Reshaping a minibinder against an archaeal nucleotidyltransferase domain protein

The target was the polymerase beta nucleotidyltransferase domain-containing protein from a Thermoprotei archaeon.

Target sequence: MNLERLLSSLTTEVGRLAARYGVIYALLFGSAATGGFKEYSDLDLAVMFEDGSNAALKASTLALDLEEALGVKVDVVPLNEADYVLSFEAFSTGILIHCADRSVFIEDKANAFDRFHDFQPLFERLYRRAVEGIKAAAAGNQG

Starting binder sequence: SSFLFRLYYYLYKSSDKIFDFVVSILKKFVKKHAKSSKNEKEVLDFALKLLPPFYQLMMAIFKFLSSKIKEEEKEELQ

Computed backbone of the complex, before any changes:
């Protein structure tokens, strides 16, 4: 199955299963979205569920249903539980293949980019870790 | 989809490795030169004083890229 037909089938199957799982939108990201896909590659799908409770279980179950329907492994990441780095990756590189509510998608994408642009907590964490590591190296010499 | 967005993305994804590389150099310097208690404070203080300029450089790069990407995002959302 070539990539174009596989993506069309993925879009159809996600659309068919969306109501069952309460999927607001789905993004294809990773190698398939950026043109690095090879026939042995997994598909990476980021999904926003209407109800975030048990999102990891819903994502795992949806992944099994998609693999059964498509004959290829699909990794499903619940955006309800994704950290801001993973969310940024999905929104920045992803192709929107299913969307039940475009206004929610647009707002969520904007919010993900705003959180990502608040990078001060990341650098504060990295800086503290660096200070601790250097101090530990000096203390190791004291022994 | 812009070049700036892709550049920011790769730098953000690599930030841990970039910091770890700089820190590994500073750790080696401290271990090599702080062998006696007499100079430990001086060597530690010197190594720690190199972190703030590096941190500020990284912050300035991300602030610049962030502001340019935000301008593009506003245009796309409108």
């Amino acid at each position: 199955m070539n990539l174009e037909r596989l993506l069309s089938s993925l879009t159809t199957e996600v659309g068919r299963l969306a109501a069952r799982y309460g999927v607001i939108y789905a993004l294809l990201f990773g190698s398939a979205a950026t043109g690095g896909f090879k026939e042995y590659s997994d598909l990476d799908l980021a999904v926003m569920f209407e109800d975030g409770s048990n999102a990891a279980l819903k994502a795992s179950t949806l992944a099994l249903d998609l693999e059964e329907a498509l004959g290829v492994k699909v990794d499903v990441v619940p955006l309800n539980e994704a950290d801001y780095v993973l969310s940024f990756e999905a929104f920045s590189t992803g192709i929107l293949i299913h969307c039940a509510d475009r206004s929610v998608f647009i707002e969520d994408k904007a919010n993900a980019f705003d959180r990502f642009h608040d990078f001060q907590p990341l650098f504060e964490r990295l800086y503290r870790r660096a200070v601790e590591g250097i101090k530990a190296a000096a203390a190791g010499n004291q022994g | 989809s812009s070049f700036l967005f892709r550049l920011y993305y790769y730098l953000y994804k690599s930030s841990d490795k970039i910091f770890d590389f700089v820190v590994s150099i500073l750790k080696k310097f401290v271990k090599k030169h702080a062998k006696s208690s007499k100079n430990e404070k001086e060597v530690l203080d010197f190594a720690l004083k190199l972190l703030p300029p590096f941190y500020q450089l990284m912050m300035a790069i991300f602030k610049f890229l962030s502001s340019k990407i935000k301008e593009e995002e506003k245009e796309e959302l409108q």

Every structure and every verdict on binding here was predicted by computer, and none was measured.

The first candidate carried S15A, E40K and K70G, and it scored below the starting design, which remained the reference. A15 settled against the target's F123, but K40 only grazed A138 and Q142, where the glutamate had packed and made a hydrogen bond. Glycine left no side chain at position 70 to rest on the target's H117. The two losses plausibly outweighed the gain.

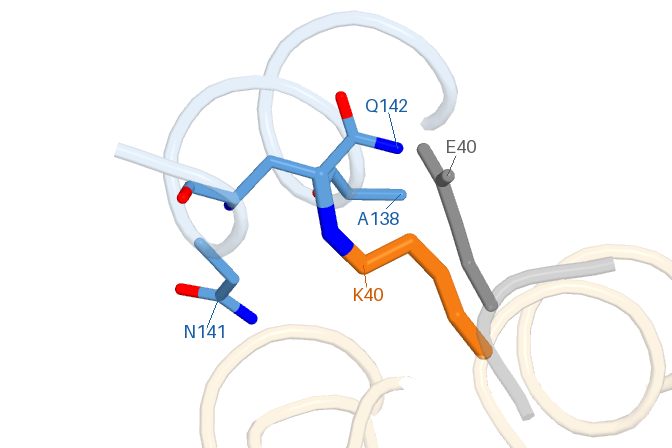
E40K beside target A138, N141 and Q142, with the old side chain in gray, the new in orange and target residues in blue. Throughout, dashed lines are the polar contacts of just the one model drawn; the text counts only contacts that most of the models share.

With Y9E, L26R, K27R and K31L, the modelled interface deteriorated sharply. The binder could not be placed reliably, so there were no new contacts to read. Its L26 had lain against the target's I134, and a charged arginine would be a poor partner there, though any of the four changes could have contributed.

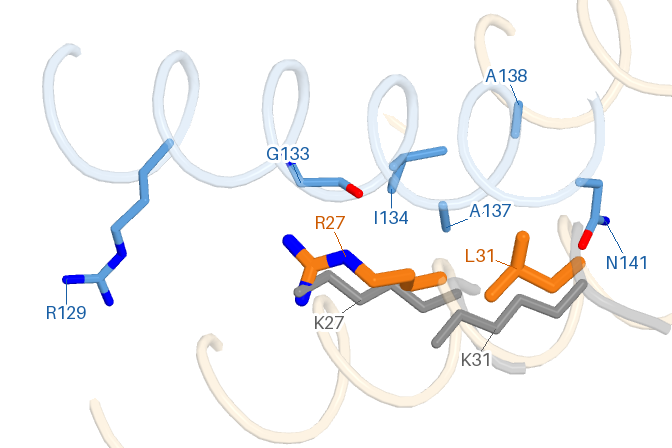
K27R and K31L laid onto the earlier pose, near target G133, I134 and A137.

S2N, F5M, K31R and P52K came next, and this candidate scored above the reference and replaced it. Serine 2 had made no lasting contact, whereas asparagine hydrogen-bonded to the target's K109 and the backbone of F91. The flexible M5 kept the phenylalanine's contact with F88 and also reached S92 and K109. R31 stayed on A137 and added a backbone hydrogen bond to N141, while K52 largely let go of Y127. Better anchoring of the binder's N-terminus was a likely contributor.

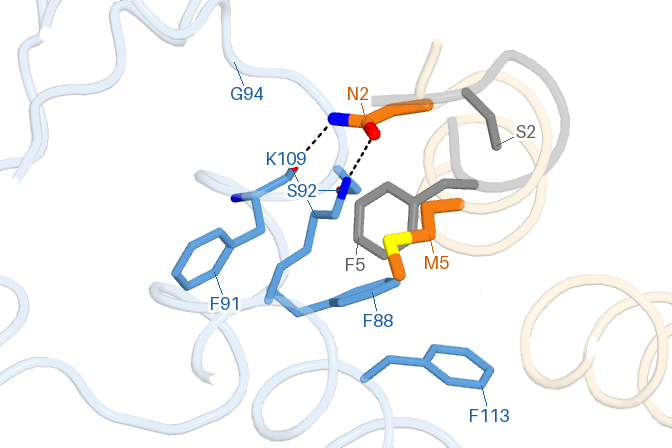
F5M and S2N near target F88, F91, S92 and K109.

A candidate with Y8M, Y55L, E76D and L77K was expected to be a much weaker binder. Y8 had sat among the target's F88, F113, F116 and H117, and methionine lost F88 and a backbone hydrogen bond to H117, although it reached F119. The shorter D76 dropped a salt bridge to K109, and K77 traded packing on I106 for a salt bridge to E107. L55 kept the tyrosine's partners, so suspicion fell mainly on the other three.

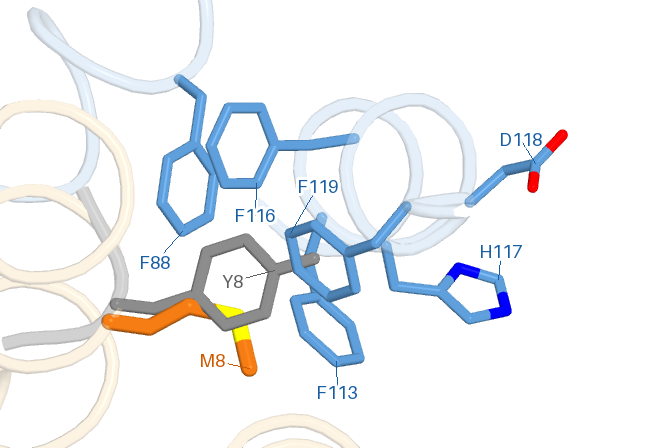
Y8M among target F88, F113, F116, H117 and F119.

The pair A34G and I69M scored far below the reference. Position 34 lost its backbone hydrogen bonds to the target's N141 and Q142, and glycine may also have loosened the binder's first helix. M69 kept F113 and added F88, so its contacts gave no obvious reason for the drop.

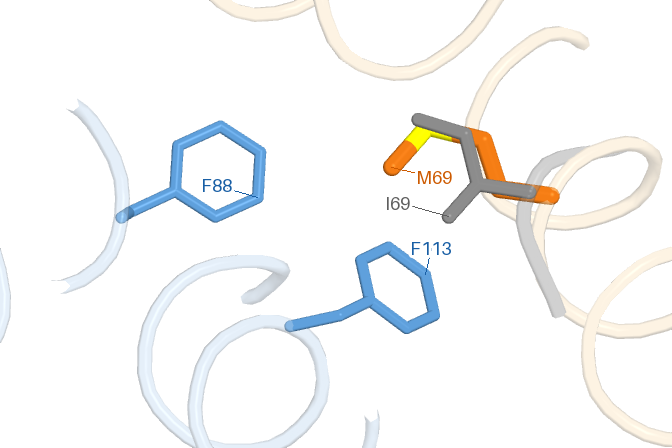
I69M beside target F88 and F113.

When A34I, F62M and E73I were made together, the modelled interface improved, and all three were carried forward. E73 had rested on the target's A110 and F113 with its negative charge close to D114. Isoleucine kept that packing and presumably relieved the repulsion. I34 exchanged backbone hydrogen bonds for packing on A138, and M62 held F119 and F123 as phenylalanine had. The credit could not be divided among them.

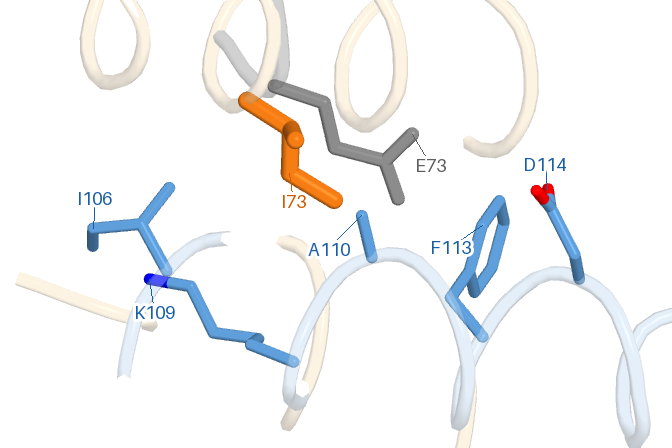
E73I near target A110, F113 and D114.

Y8H, L44F, L48K and K63Y gave a candidate expected to bind far more weakly. The smaller, more polar H8 only skimmed the target's F88, F113 and F119. K48 brought a charge to the nonpolar V131 and lost I134, while F44 shifted from A138 toward V131. Y63 gained a hydrogen bond to Q120, which seemed small recompense for disturbing two hydrophobic patches.

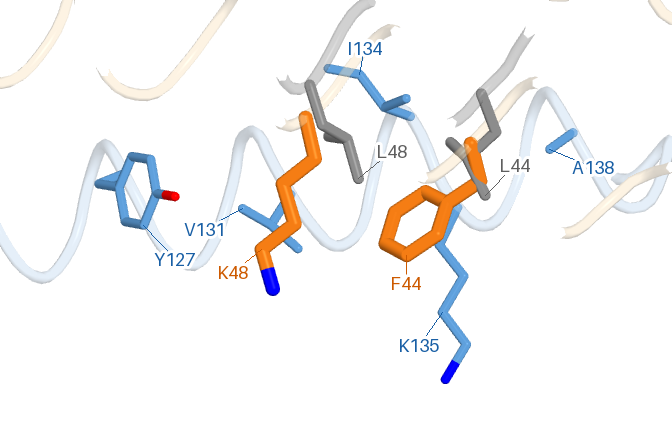
L44F and L48K facing target V131, I134, K135 and A138.

The modelled interface deteriorated badly with S15T, F19M, L48T and I69M. The ring of F19 had spanned the target's F123, L126 and Y127, but methionine reached only A130. The short T48 lost V131. T15 added L126 and M69 again added F88, so thinner coverage of the target's helix was a reasonable explanation, although I69M had now appeared in two large declines.

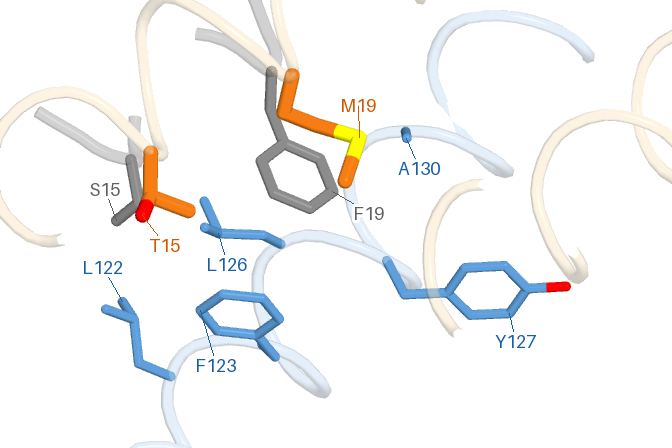
F19M and S15T near target F123, L126, Y127 and A130.

K27Q, E40D and E76Y scored below the reference. Q27 stayed on the target's G133 and A137 and gained a backbone hydrogen bond to G133, while position 40 had no regular partner before or after. Y76 still packed on I106 but could not keep the glutamate's salt bridge with K109, the most visible cost.

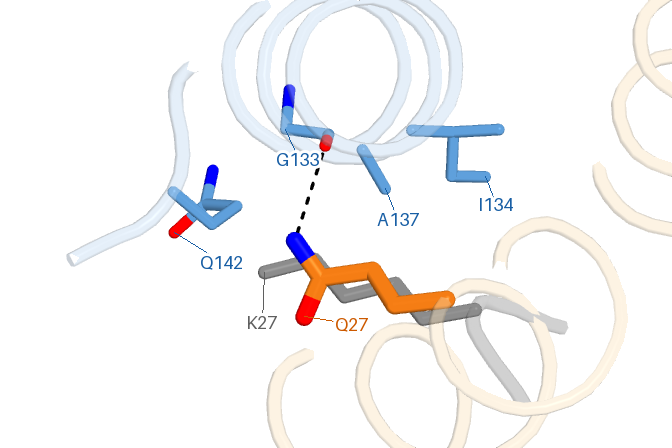
K27Q beside target G133, I134 and A137.

The candidate bearing V23E and I73L was expected to be a stronger binder, and it became the reference. E23 lay on the target's A130 just as valine had. L73 kept A110 and F113 and extended to K109, perhaps because leucine branches farther from the backbone than isoleucine. Elsewhere, the binder's K27 regained I134 and its Y55 picked up E124. Neither change was tested alone.

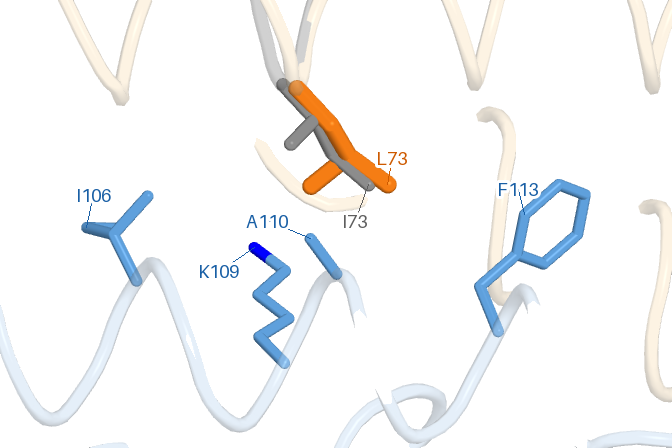
I73L against target K109, A110 and F113.

Combining L26K, L44Y, L51F and K70V put the design far below the reference, and no trustworthy placement emerged. The three leucines had lined the target's helix from Y127 to A138, and a charge plus two bulky rings may not have fitted there. For a second time, a positive residue facing I134 from position 26 coincided with the loss of a dependable pose.

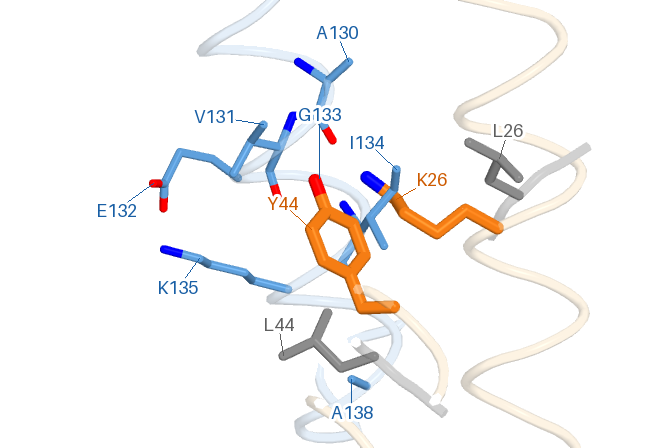
L44Y and L26K laid onto the earlier pose, near target V131, I134, K135 and A138.

After Y8N, Y12G, L48F and M62I, the modelled interface deteriorated severely. Of four target phenylalanines touched by Y8, asparagine kept only F119. Y12 had covered F116, F119 and L122, and glycine left that surface almost bare. F48 and I62 retained their predecessors' partners, which pointed to the removal of the two tyrosine rings as the likelier cause.

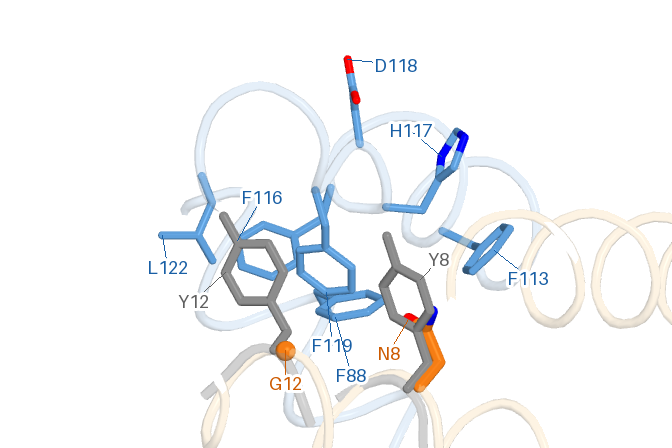
Y8N and Y12G near target F88, F113, F116, F119 and L122.

Y12M, D16M, R31L and L44S scored about level with the reference, which was kept. M12 covered the tyrosine's partners and added the target's H117, suggesting that a long nonpolar chain could serve here. M16 stayed on L126 without the salt bridge to R129, L31 stayed on A137, and S44 gave up most of the leucine's packing. Those losses were either cheap or offset.

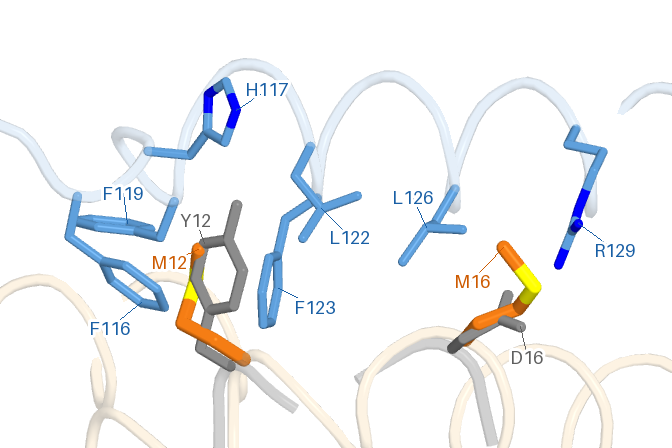
Y12M and D16M near target F116, F119, L122, L126 and R129.

A much weaker binder was predicted from Y8F, Y9H and M62S. F8 remained among the target's aromatic residues, exchanging F116 for H117, and H9 kept all the partners of Y9. The small S62 lost F123, while the binder's M59 and K63 slipped off F119. The second helix had apparently loosened its hold, though the missing hydroxyl at position 8 might also have mattered.

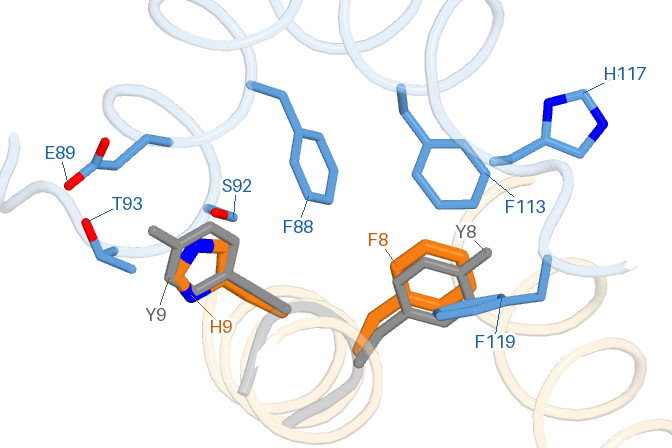
Y8F and Y9H near target F88, E89, S92, T93 and F113.

With N2K, R6Y, K63Y and L77R, the modelled interface deteriorated. N2 had hydrogen-bonded to the target's K109 and the backbone of F91 and S92, and lysine replaced all that with a bond to the G94 backbone. R77 swapped packing on I106 for a salt bridge to E107, as lysine had earlier. Y6 gained T34 and T93, and Y63 bonded to Q120, apparently without making up the difference.

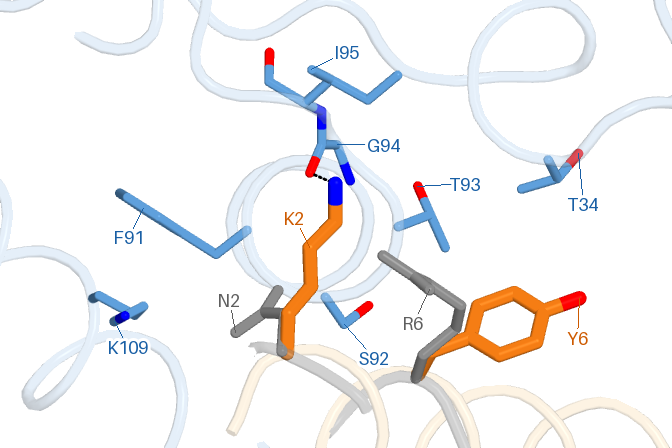
N2K and R6Y near target T34, F91, S92, T93, G94 and K109.

The set Y8Q, F19W and A47K scored well below the reference, a large decline. Q8 barely reached the target's phenylalanines, consistent with a polar amide being a poor substitute for a ring. The bulkier W19 kept L126 and Y127 but moved from F123 toward A130. K47 found no lasting partner, where alanine had only brushed I134.

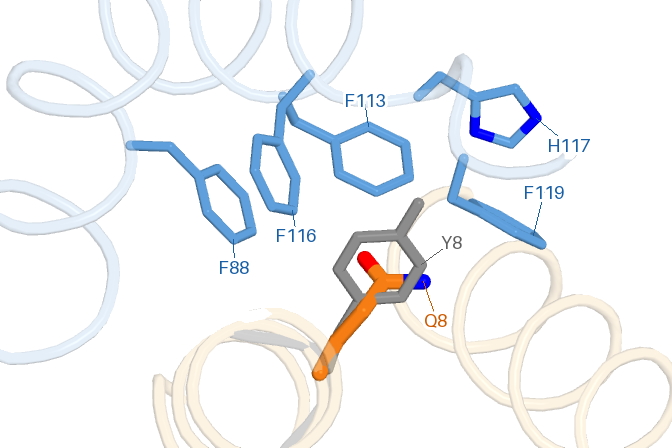
Y8Q among target F88, F113, F116 and F119.

L50Q with K63D left the predicted binding essentially unchanged, and the reference stood. Position 50 stayed clear of the target, and D63 leaned on the target's F119 as lysine had. Since reversing the charge made little difference, that contact probably did not rely on it.

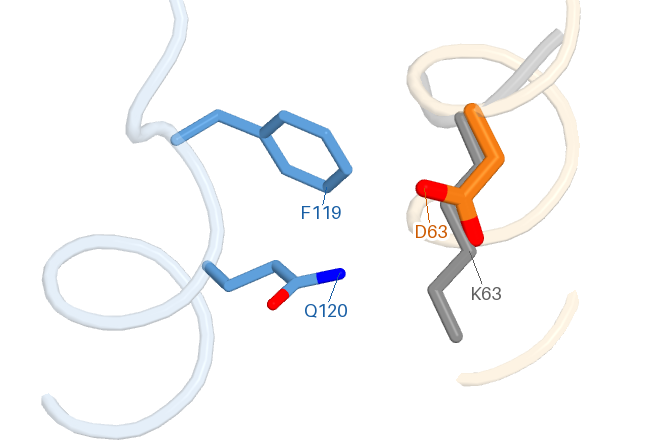
K63D beside target F119 and Q120.

For N39D and K74E, the modelled interface held steady, and neither change was adopted. Both positions, one in the binder's connecting loop and one on its second helix, lacked regular target contacts before and after, which likely explained the indifference.

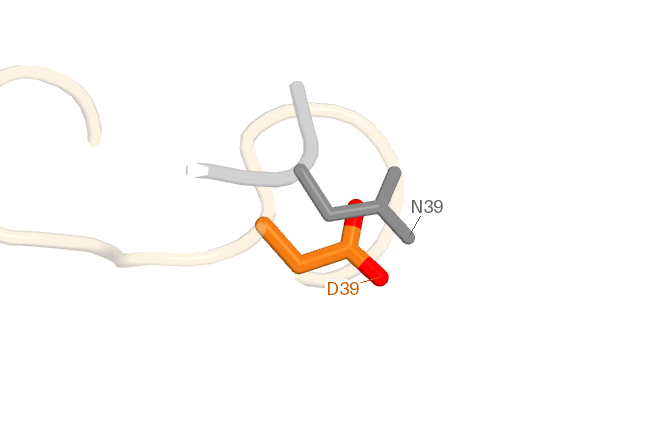
N39D, with no target residue near enough to be drawn.

S15R, F19L, K63E and L77V yielded an expected weaker binder. R15 left the target's F123 for L126 and a hydrogen bond to Q120. L19 lost all the packing that phenylalanine had provided, E63 came off F119, and the shorter V77 only grazed I106. One new polar contact seemed unable to replace so much nonpolar contact.

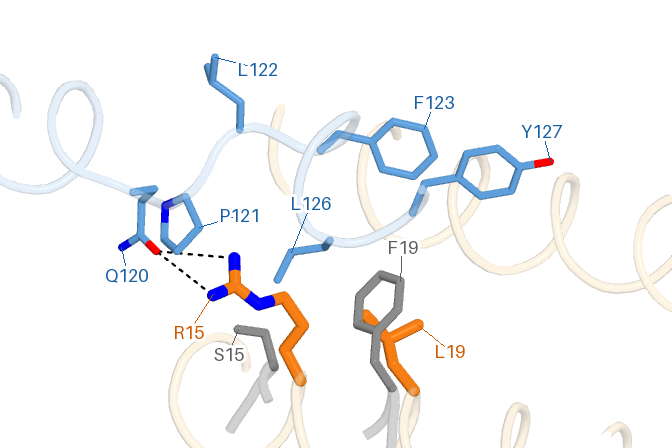
S15R and F19L near target Q120, F123, L126 and Y127.

The best design was therefore the candidate that introduced V23E and I73L. It differed from the start by S2N, F5M, V23E, K31R, A34I, P52K, F62M and E73L, and it scored far above it, with a confidently predicted interface.

Final binder sequence: SNFLMRLYYYLYKSSDKIFDFVESILKKFVRKHIKSSKNEKEVLDFALKLLKPFYQLMMAIMKFLSSKIKEELKEELQ

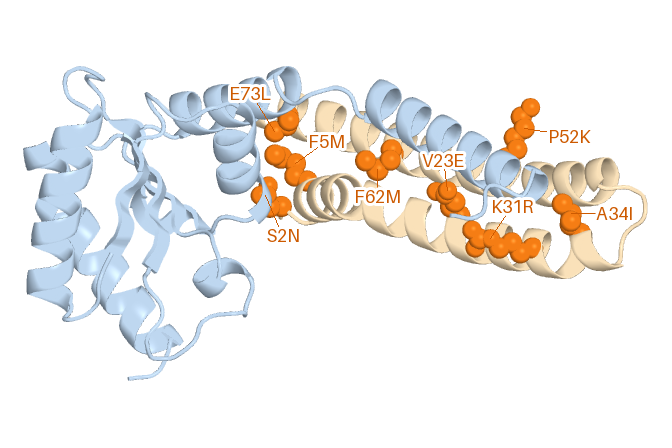
The final complex, with the target pale blue, the binder pale orange and side chains that differ from the start as orange spheres.

The predictions favored a binder that covered this target's aromatic and aliphatic surface with well-fitted hydrophobic side chains. On the first helix, that meant tyrosine at 8 among the target's F88, F113, F116 and F119, tyrosine or methionine at 12, and phenylalanine at 19 across F123, L126 and Y127. Every candidate that replaced Y8 or F19 scored lower, though always with other changes present. The binder's leucines at 26, 48 and 51 suited the target's stretch from Y127 to I134, while Y55, M59 and a sizeable nonpolar residue at 62 covered the region around F119 and F123.

Toward the ends of the binder, the models preferred a hydrogen-bonding asparagine at 2, methionine at 5, leucine at 73 against the target's A110 and F113, glutamate at 76 near K109, and leucine at 77 on I106. They argued against positive charges at binder positions 26, 48 and 77, an acid at 73 beside the target's D114, methionine at 69, and glycine or other small residues in place of the central packing side chains. Binder positions 39, 50 and 74 looked free to vary.